Mutations in a nanobody directed at a BamD-like protein

The target is an outer membrane lipoprotein BamD-like domain-containing protein from Planctomycetota, or possibly one domain of it. The site is a largely helical surface with aromatic, aliphatic and charged side chains.

Target sequence: MVLEKHDYKTSSTKLKSVVDKYPKSGIAPEAQYWLGVSEYKATHNVDALLNAWRKIMNDYPNSIWADKVSFAF

Starting nanobody: QVQLQESGGGLVQPGGSLRLSCAASGSDISINFMGWYRQAPGKQREPVAISYTDGSTNYAEPVKGRFTISRDNAQNKVYLQMNSLKPEDTAVYYCWLFDLDYFESSWGQGTQVTVSS

A model of the two together, with the target as the first chain:
């Protein structure tokens, strides 16, 4: 379990870097989705997941990834 | 395999109350999002109430102040207390579980709520 938690923290750092550096790339909405998942799994913080996913709906409203997360709101 | 079984639906007059129950098996509700959705004839299924794992909740605007979602983690059940019912609350109500390990939804078969004079 420690290894899995460490893996998600590392993934969160890499995914956040992608979204921050390339926010207009075609992969940014998907990266934001997995960032939310990774942060949740690393911390079990519900707000980390929901805030990350809310950014998809706000920043990428035409993306299929916005539709994918809408059920949680 | 997750199974969700709703109960407590029925016919009630406007202004009345109902309490819906959902018994879950195959998954521990304490570590998952739980909720209630509803679908009225000719309409899309819509969220009614969501209970998150940290105890926070989200309610659809038309039901705020009238409906309350709650859990009994020991019995692996979730409830929807529906007060001050209106004809527009008439719908099939579905229990919903969102698995936070696989990020997948599970649905019950639904229970009919009818609010009519």
């Amino acid at each position: 379990m420690v290894l899995e938690k460490h893996d998600y923290k590392t993934s969160s750092t890499k995914l956040k870097s992608v979204v921050d550096k390339y926010p207009k790339s075609g992969i940014a909405p998907e990266a934001q989705y997995w960032l939310g998942v990774s942060e949740y799994k690393a911390t079990h913080n519900v707000d980390a997941l929901l805030n990350a996913w809310r950014k998809i709906m706000n920043d990428y409203p035409n993306s299929i990834w916005a539709d994918k997360v809408s059920f949680a709101f | 395999q997750v199974q969700l079984q709703e109960s407590g639906g029925g016919l009630v007059q406007p202004g009345g109350s109902l309490r819906l129950s959902c018994a879950a098996s195959g998954s521990d509700i304490s570590i998952n999002f739980m909720g209630w959705y509803r679908q009225a004839p000719g309409k899309q299924r819509e969220p009614v109430a969501i209970s998150y794992t940290d105890g926070s909740t989200n309610y659809a605007e038309p039901v705020k102040g009238r409906f309350t979602i709650s859990r009994d983690n020991a019995q692996n059940k979730v409830y929807l207390q529906m007060n001050s019912l209106k004809p527009e609350d008439t719908a099939v109500y579905y229990c919903w579980l969102f698995d936070l390990d696989y990020f997948e939804s599970s649905w019950g078969q639904g229970t009919q709520v009818t609010v009519s004079s």

None of these binders has been made or assayed, and all structures and outcomes are computed. Numbering is sequential along each chain, not by an antibody scheme. Each step is compared with the baseline, the best design up to that point.

Step 1 puts aspartate in place of binder Ile31 (CDR1) and asparagine in place of Thr53 (CDR2). Of the baseline and this variant, the better predicted binder is the variant. Position 31 makes no lasting contact either way. Thr53 only grazes target Val46, whereas the longer Asn53 hydrogen-bonds to target Tyr40. That bond may help, although neither mutation is isolated. Both are carried forward.

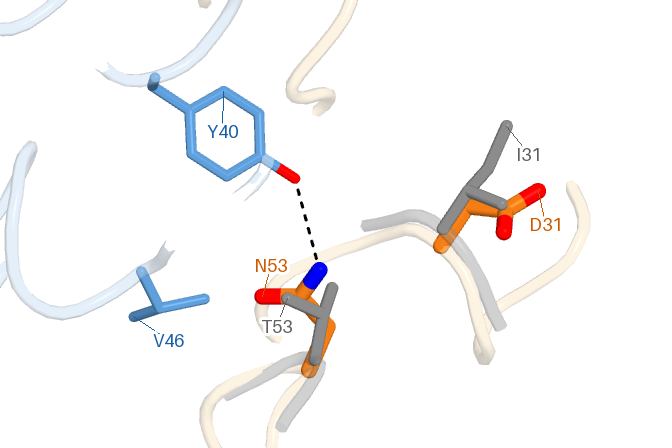
Asn53 and Asp31 replace threonine and isoleucine, shown with target Tyr40 and Val46 (old side chains gray, new orange, target blue). Dashes in these pictures mark polar contacts in a single prediction; only those that persist from model to model count as bonds in the text.

Step 2 puts valine in place of both binder Tyr52 (CDR2) and Leu100 (CDR3). The complex is predicted to form far less readily, and no reliable binding geometry emerges. In the baseline, Tyr52 rests on target Val46 and Leu50 and hydrogen-bonds to the Ala72 backbone, while Leu100 lies against target Tyr40. Valine is shorter than either and cannot replace the hydroxyl.

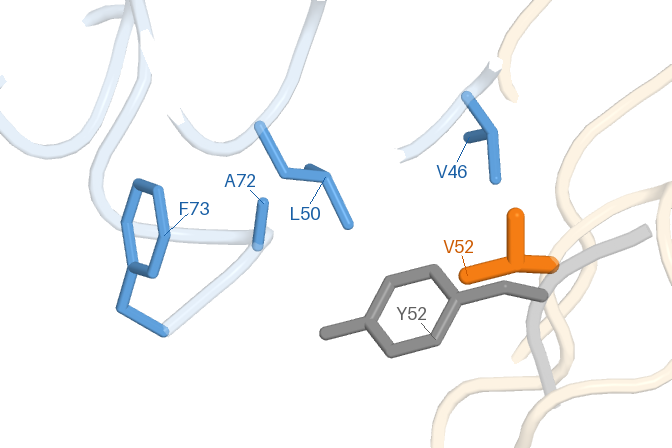
Valine in place of binder Tyr52, with target Val46, Leu50, Ala72 and Phe73.

Step 3 combines threonine in place of binder Asp54 (CDR2) with valine in place of Leu100. The modelled interface becomes much weaker. Thr54 still meets target Val46 and removes a negative charge near target Asp47, and Val100 still meets target Tyr40. Packing shifts elsewhere, however: despite some gains, binder Phe33, Tyr52 and Phe98 lose target Leu50, Val46 and Trp53, respectively, suggesting a poorer overall fit.

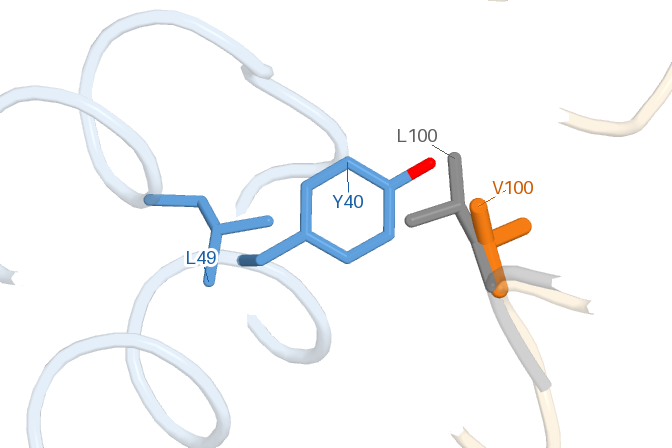
Valine in place of binder Leu100, with target Tyr40 and Leu49.

Step 4 introduces arginine in place of binder Phe98 and asparagine in place of Asp101, both in CDR3. So edited, the nanobody is expected to bind far less strongly, and its placement is uncertain. Phe98 sits against target Trp53 and Phe71, a nonpolar setting that probably suits a charge poorly. Asp101 bonds to target Lys41 through the backbone, and asparagine removes a charge complementary to that lysine.

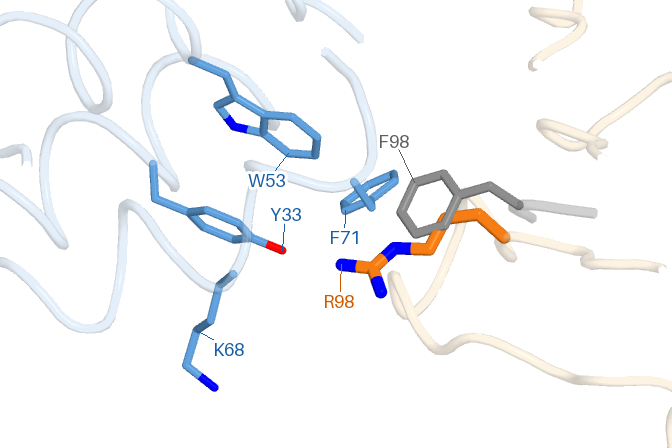
Arginine in place of binder Phe98, with target Tyr33, Trp53, Lys68 and Phe71.

Step 5 puts arginine in place of binder Asn53, leucine in place of Phe98 and methionine in place of Phe103 (CDR3). The model suggests far lower affinity and finds no dependable arrangement. Phe103 covers target Val37, Leu49 and Trp53, which flexible methionine may fill less well than a ring. The bond from Asn53 to target Tyr40 and the packing of Phe98 are altered too, so the cause is unresolved.

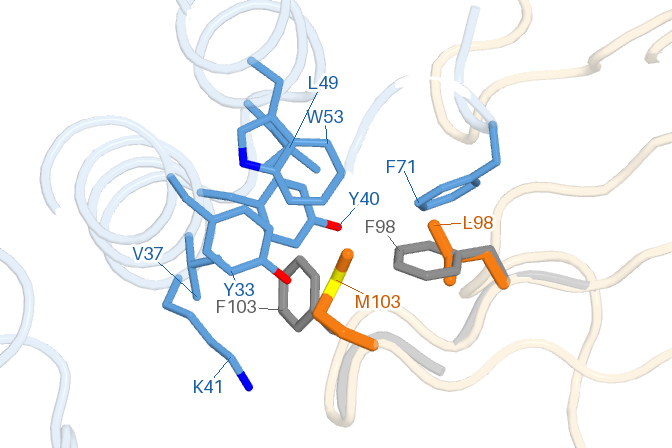
Methionine and leucine in place of binder Phe103 and Phe98, overlaid on the earlier pose near target Val37, Leu49, Trp53 and Phe71.

Step 6 places asparagine at binder Tyr52 and leucine at Phe103. Predicted binding is far worse than the baseline's, with no trustworthy complex. Losing both rings plausibly leaves the hydrophobic surface from target Val46 and Leu50 to Trp53 poorly covered.

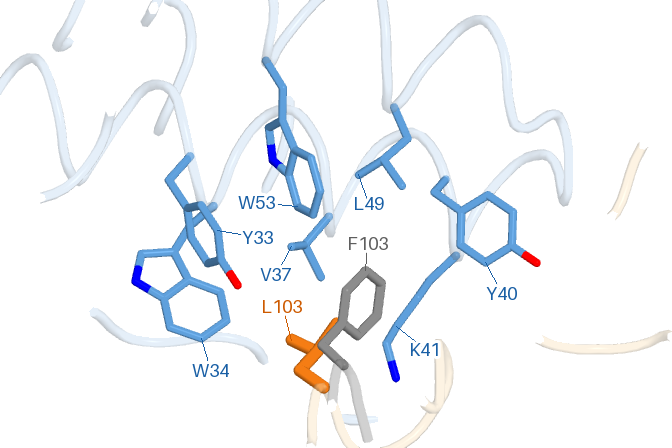
Leucine in place of binder Phe103, with target residues including Val37, Leu49 and Trp53.

Step 7 puts isoleucine in place of binder Asp54 and tyrosine in place of both Phe98 and Asp101. Of the two designs, the baseline is by far the better predicted binder. The mutated positions keep their packing and backbone bonding, but binder Phe33 loses target Leu49, Tyr52 loses target Val46, and Asn53 loses its bond to target Tyr40. The damage appears indirect.

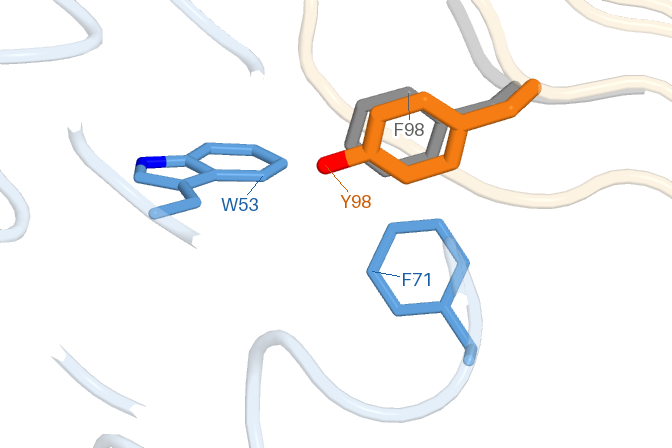
Tyrosine in place of binder Phe98, with target Trp53 and Phe71.

Step 8 introduces isoleucine in place of binder Asp28 (CDR1), threonine in place of Asn53 and leucine in place of Phe98. The complex is predicted to form about as readily. Position 28 stays off the interface, Thr53 gives up the bond to target Tyr40, and Leu98 leaves target Trp53 and only brushes Phe71. Binder Pro47 and Ile50 now meet target Phe71, perhaps offsetting these and other losses. Neither Asn53 nor a ring at 98 seems essential, and the baseline stands.

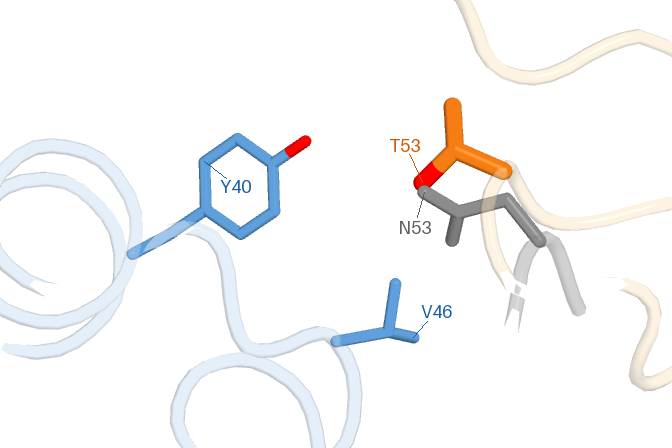
Threonine in place of binder Asn53, with target Tyr40 and Val46.

Step 9 puts threonine in place of binder Asp54 and phenylalanine in place of Asp101. The computed interface becomes much weaker. Both positions still touch target Val46 and Lys41, respectively, and binder Phe103 gains target Tyr40, but the losses of step 7 recur. Both variants remove the same aspartates, which may help position their loops.

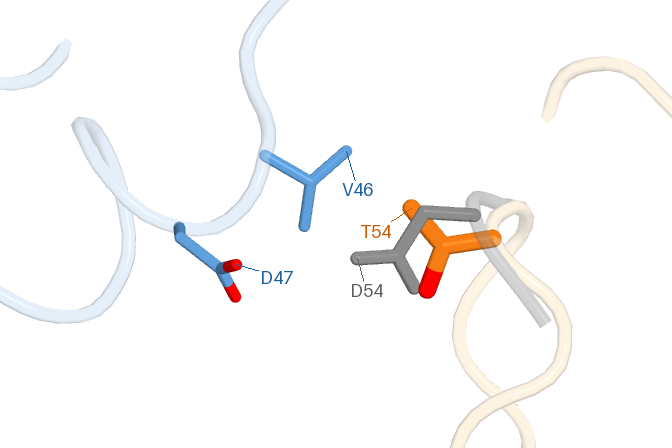
Threonine in place of binder Asp54, with target Val46 and Asp47.

Step 10 combines phenylalanine in place of binder Tyr52, tryptophan in place of Asp54 and valine in place of Phe98. This nanobody is expected to bind far less strongly and has no well-defined position. Phe52 lacks the hydroxyl for bonding to target Ala72, Trp54 may crowd target Val46, and Val98 may fall short of target Trp53 and Phe71.

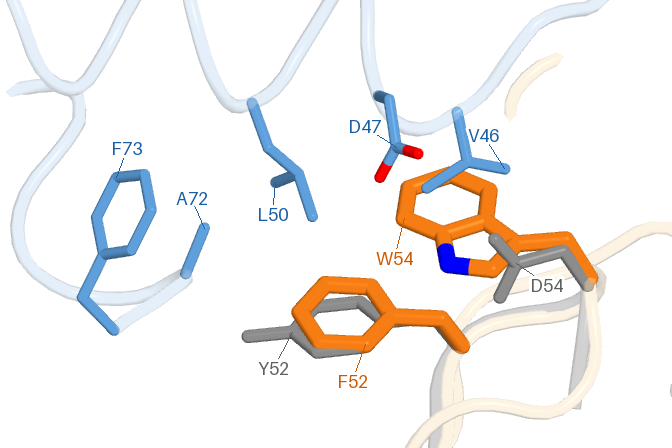
Phenylalanine and tryptophan in place of binder Tyr52 and Asp54, overlaid on the earlier pose near target Val46, Asp47, Leu50 and Ala72.

Step 11 puts isoleucine in place of binder Phe33 (CDR1) and glutamine in place of Tyr52. The model suggests far lower affinity, without a convincing complex. Phe33 covers target Val46, Leu49 and Leu50, sharing that patch with Tyr52. Smaller or more polar replacements probably bury it less well.

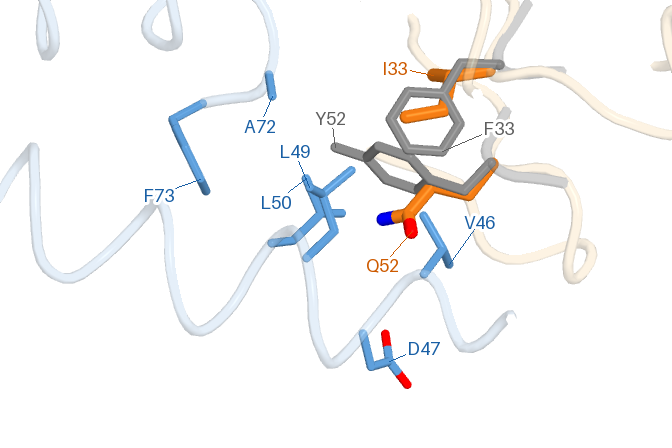
Glutamine and isoleucine in place of binder Tyr52 and Phe33, with target Val46, Leu49, Leu50 and Ala72.

Step 12 introduces leucine in place of binder Phe98 and tryptophan in place of Ser105 (CDR3). Predicted binding is better than the baseline's. Ser105 makes no steady contact, but Trp105 spreads over target Trp53, Lys68 and Phe71 and hydrogen-bonds to target Tyr33. Leu98 keeps target Trp53 and releases Phe71, possibly making room for the indole. In the binder framework, Arg45 gains a salt bridge to target Asp67, and Tyr37 trades its bond to the target Phe71 backbone for packing. Both mutations enter the baseline.

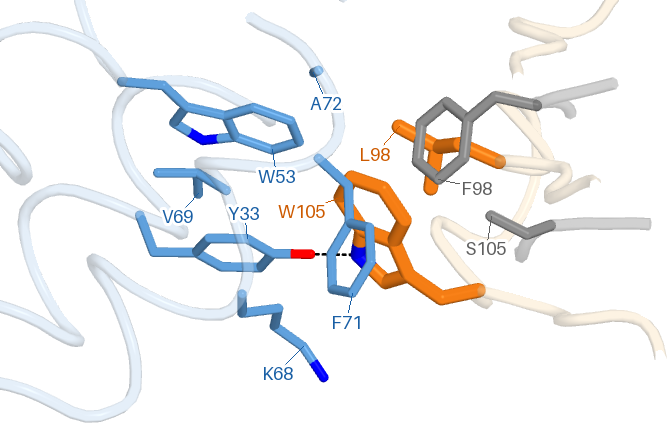
Tryptophan and leucine in place of binder Ser105 and Phe98, with target Tyr33, Trp53, Lys68 and Phe71.

Step 13 puts tryptophan in place of binder Phe33 and glutamate in place of Asp101. Neither design is clearly the better predicted binder. Trp33 keeps target Val46 and Leu49 and adds Leu50, Trp53 and Ala72. Glu101 retains the backbone bond to target Lys41 but loses the salt bridge that Asp101 makes in this baseline. Gain and loss may cancel, and the baseline is unchanged.

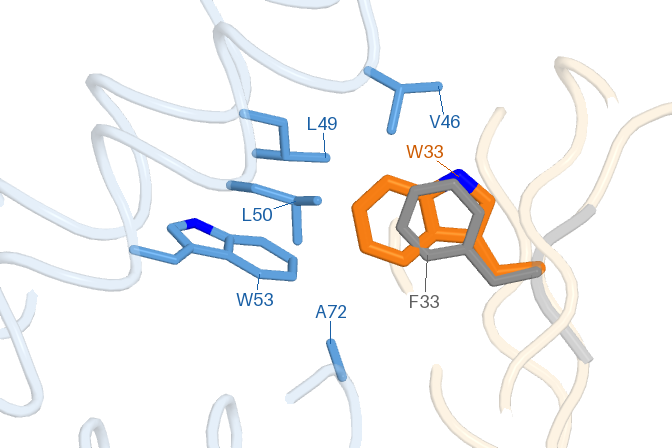
Tryptophan in place of binder Phe33, with target Val46, Leu49, Leu50, Trp53 and Ala72.

Step 14 repeats those mutations and adds phenylalanine in place of binder Ile29 (CDR1). The complex is predicted to form more readily. Trp33 and Glu101 behave as in step 13, so the difference points to Phe29. Yet position 29 has no persistent contact before or after, and the contacts do not explain the gain. All three mutations are kept.

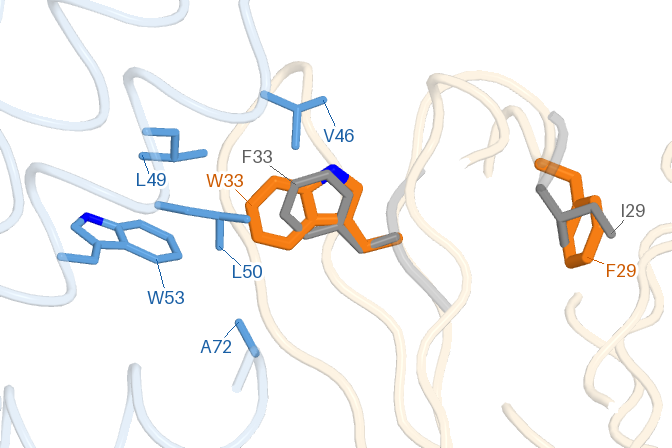
Tryptophan and phenylalanine in place of binder Phe33 and Ile29, with target Val46, Leu49, Leu50, Trp53 and Ala72.

Step 15 puts tyrosine in place of both binder Glu101 and Trp105. The modelled interface becomes weaker. Tyr105 keeps target Lys68 and Phe71 and bonds to the Lys68 backbone, but its smaller ring loses target Tyr33, Trp53 and Val69. Binder positions 100 and 101 also lose their backbone bonds to target Lys41. Either loss could contribute.

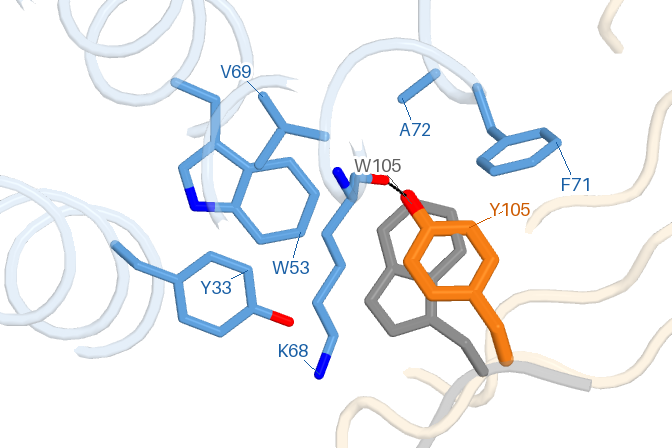
Tyrosine in place of binder Trp105, with target Tyr33, Trp53, Lys68, Val69 and Phe71.

Step 16 puts phenylalanine in place of binder Trp33 and serine in place of Tyr52. The nanobody is expected to bind far less strongly. Phe33 no longer reaches target Trp53 or Ala72, and Ser52 retains only target Val46, losing Leu50 and the Ala72 bond. Binder Ile50 and Trp105 also lose target Phe73 and Tyr33, respectively. Since earlier baselines accommodate Phe33, serine is the likelier cause.

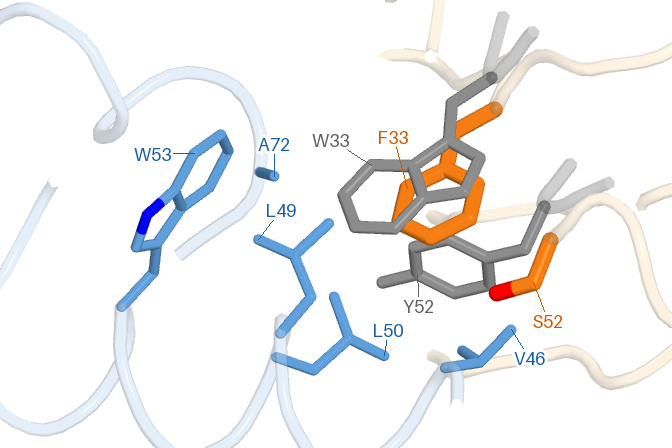
Phenylalanine and serine in place of binder Trp33 and Tyr52, with target Val46, Leu50, Trp53 and Ala72.

The best design is that of step 14, carrying Phe29, Asp31, Trp33, Asn53, Leu98, Glu101 and Trp105. Its interface is confidently modelled, and its predicted binding is far better than the starting nanobody's.

Final nanobody: QVQLQESGGGLVQPGGSLRLSCAASGSDFSDNWMGWYRQAPGKQREPVAISYNDGSTNYAEPVKGRFTISRDNAQNKVYLQMNSLKPEDTAVYYCWLLDLEYFEWSWGQGTQVTVSS

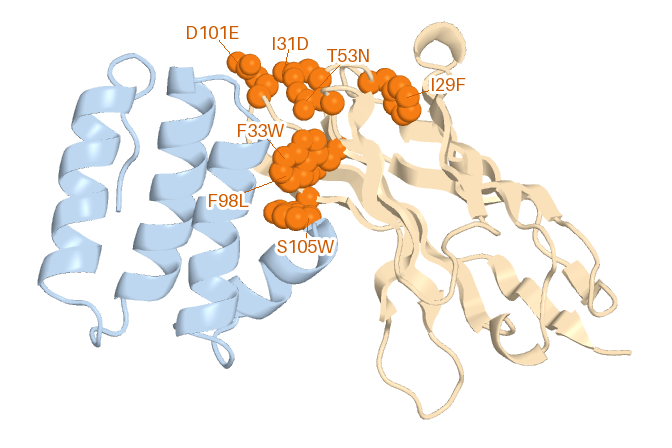
The final complex, with the target pale blue, the binder pale orange and side chains that differ from the start as orange spheres.

The predictions favor broad aromatic coverage of this target: binder Trp33 and Tyr52 over target Val46, Leu50 and Ala72; Phe103 over target Val37, Leu49 and Trp53; and Trp105 over target Trp53 and Phe71, with leucine sufficing beside it at 98. Polar contacts border this core, linking binder Asn53 to target Tyr40, Arg45 to target Asp67, and positions 100 and 101, through backbone bonds, to target Lys41. The predictions also favor Phe29, for reasons that remain unclear, and an acidic rather than aromatic residue at 101. They disfavor replacing binder Tyr52, Asp54, Leu100 or Phe103, or placing arginine at 98, although each of these changes is seen only alongside others.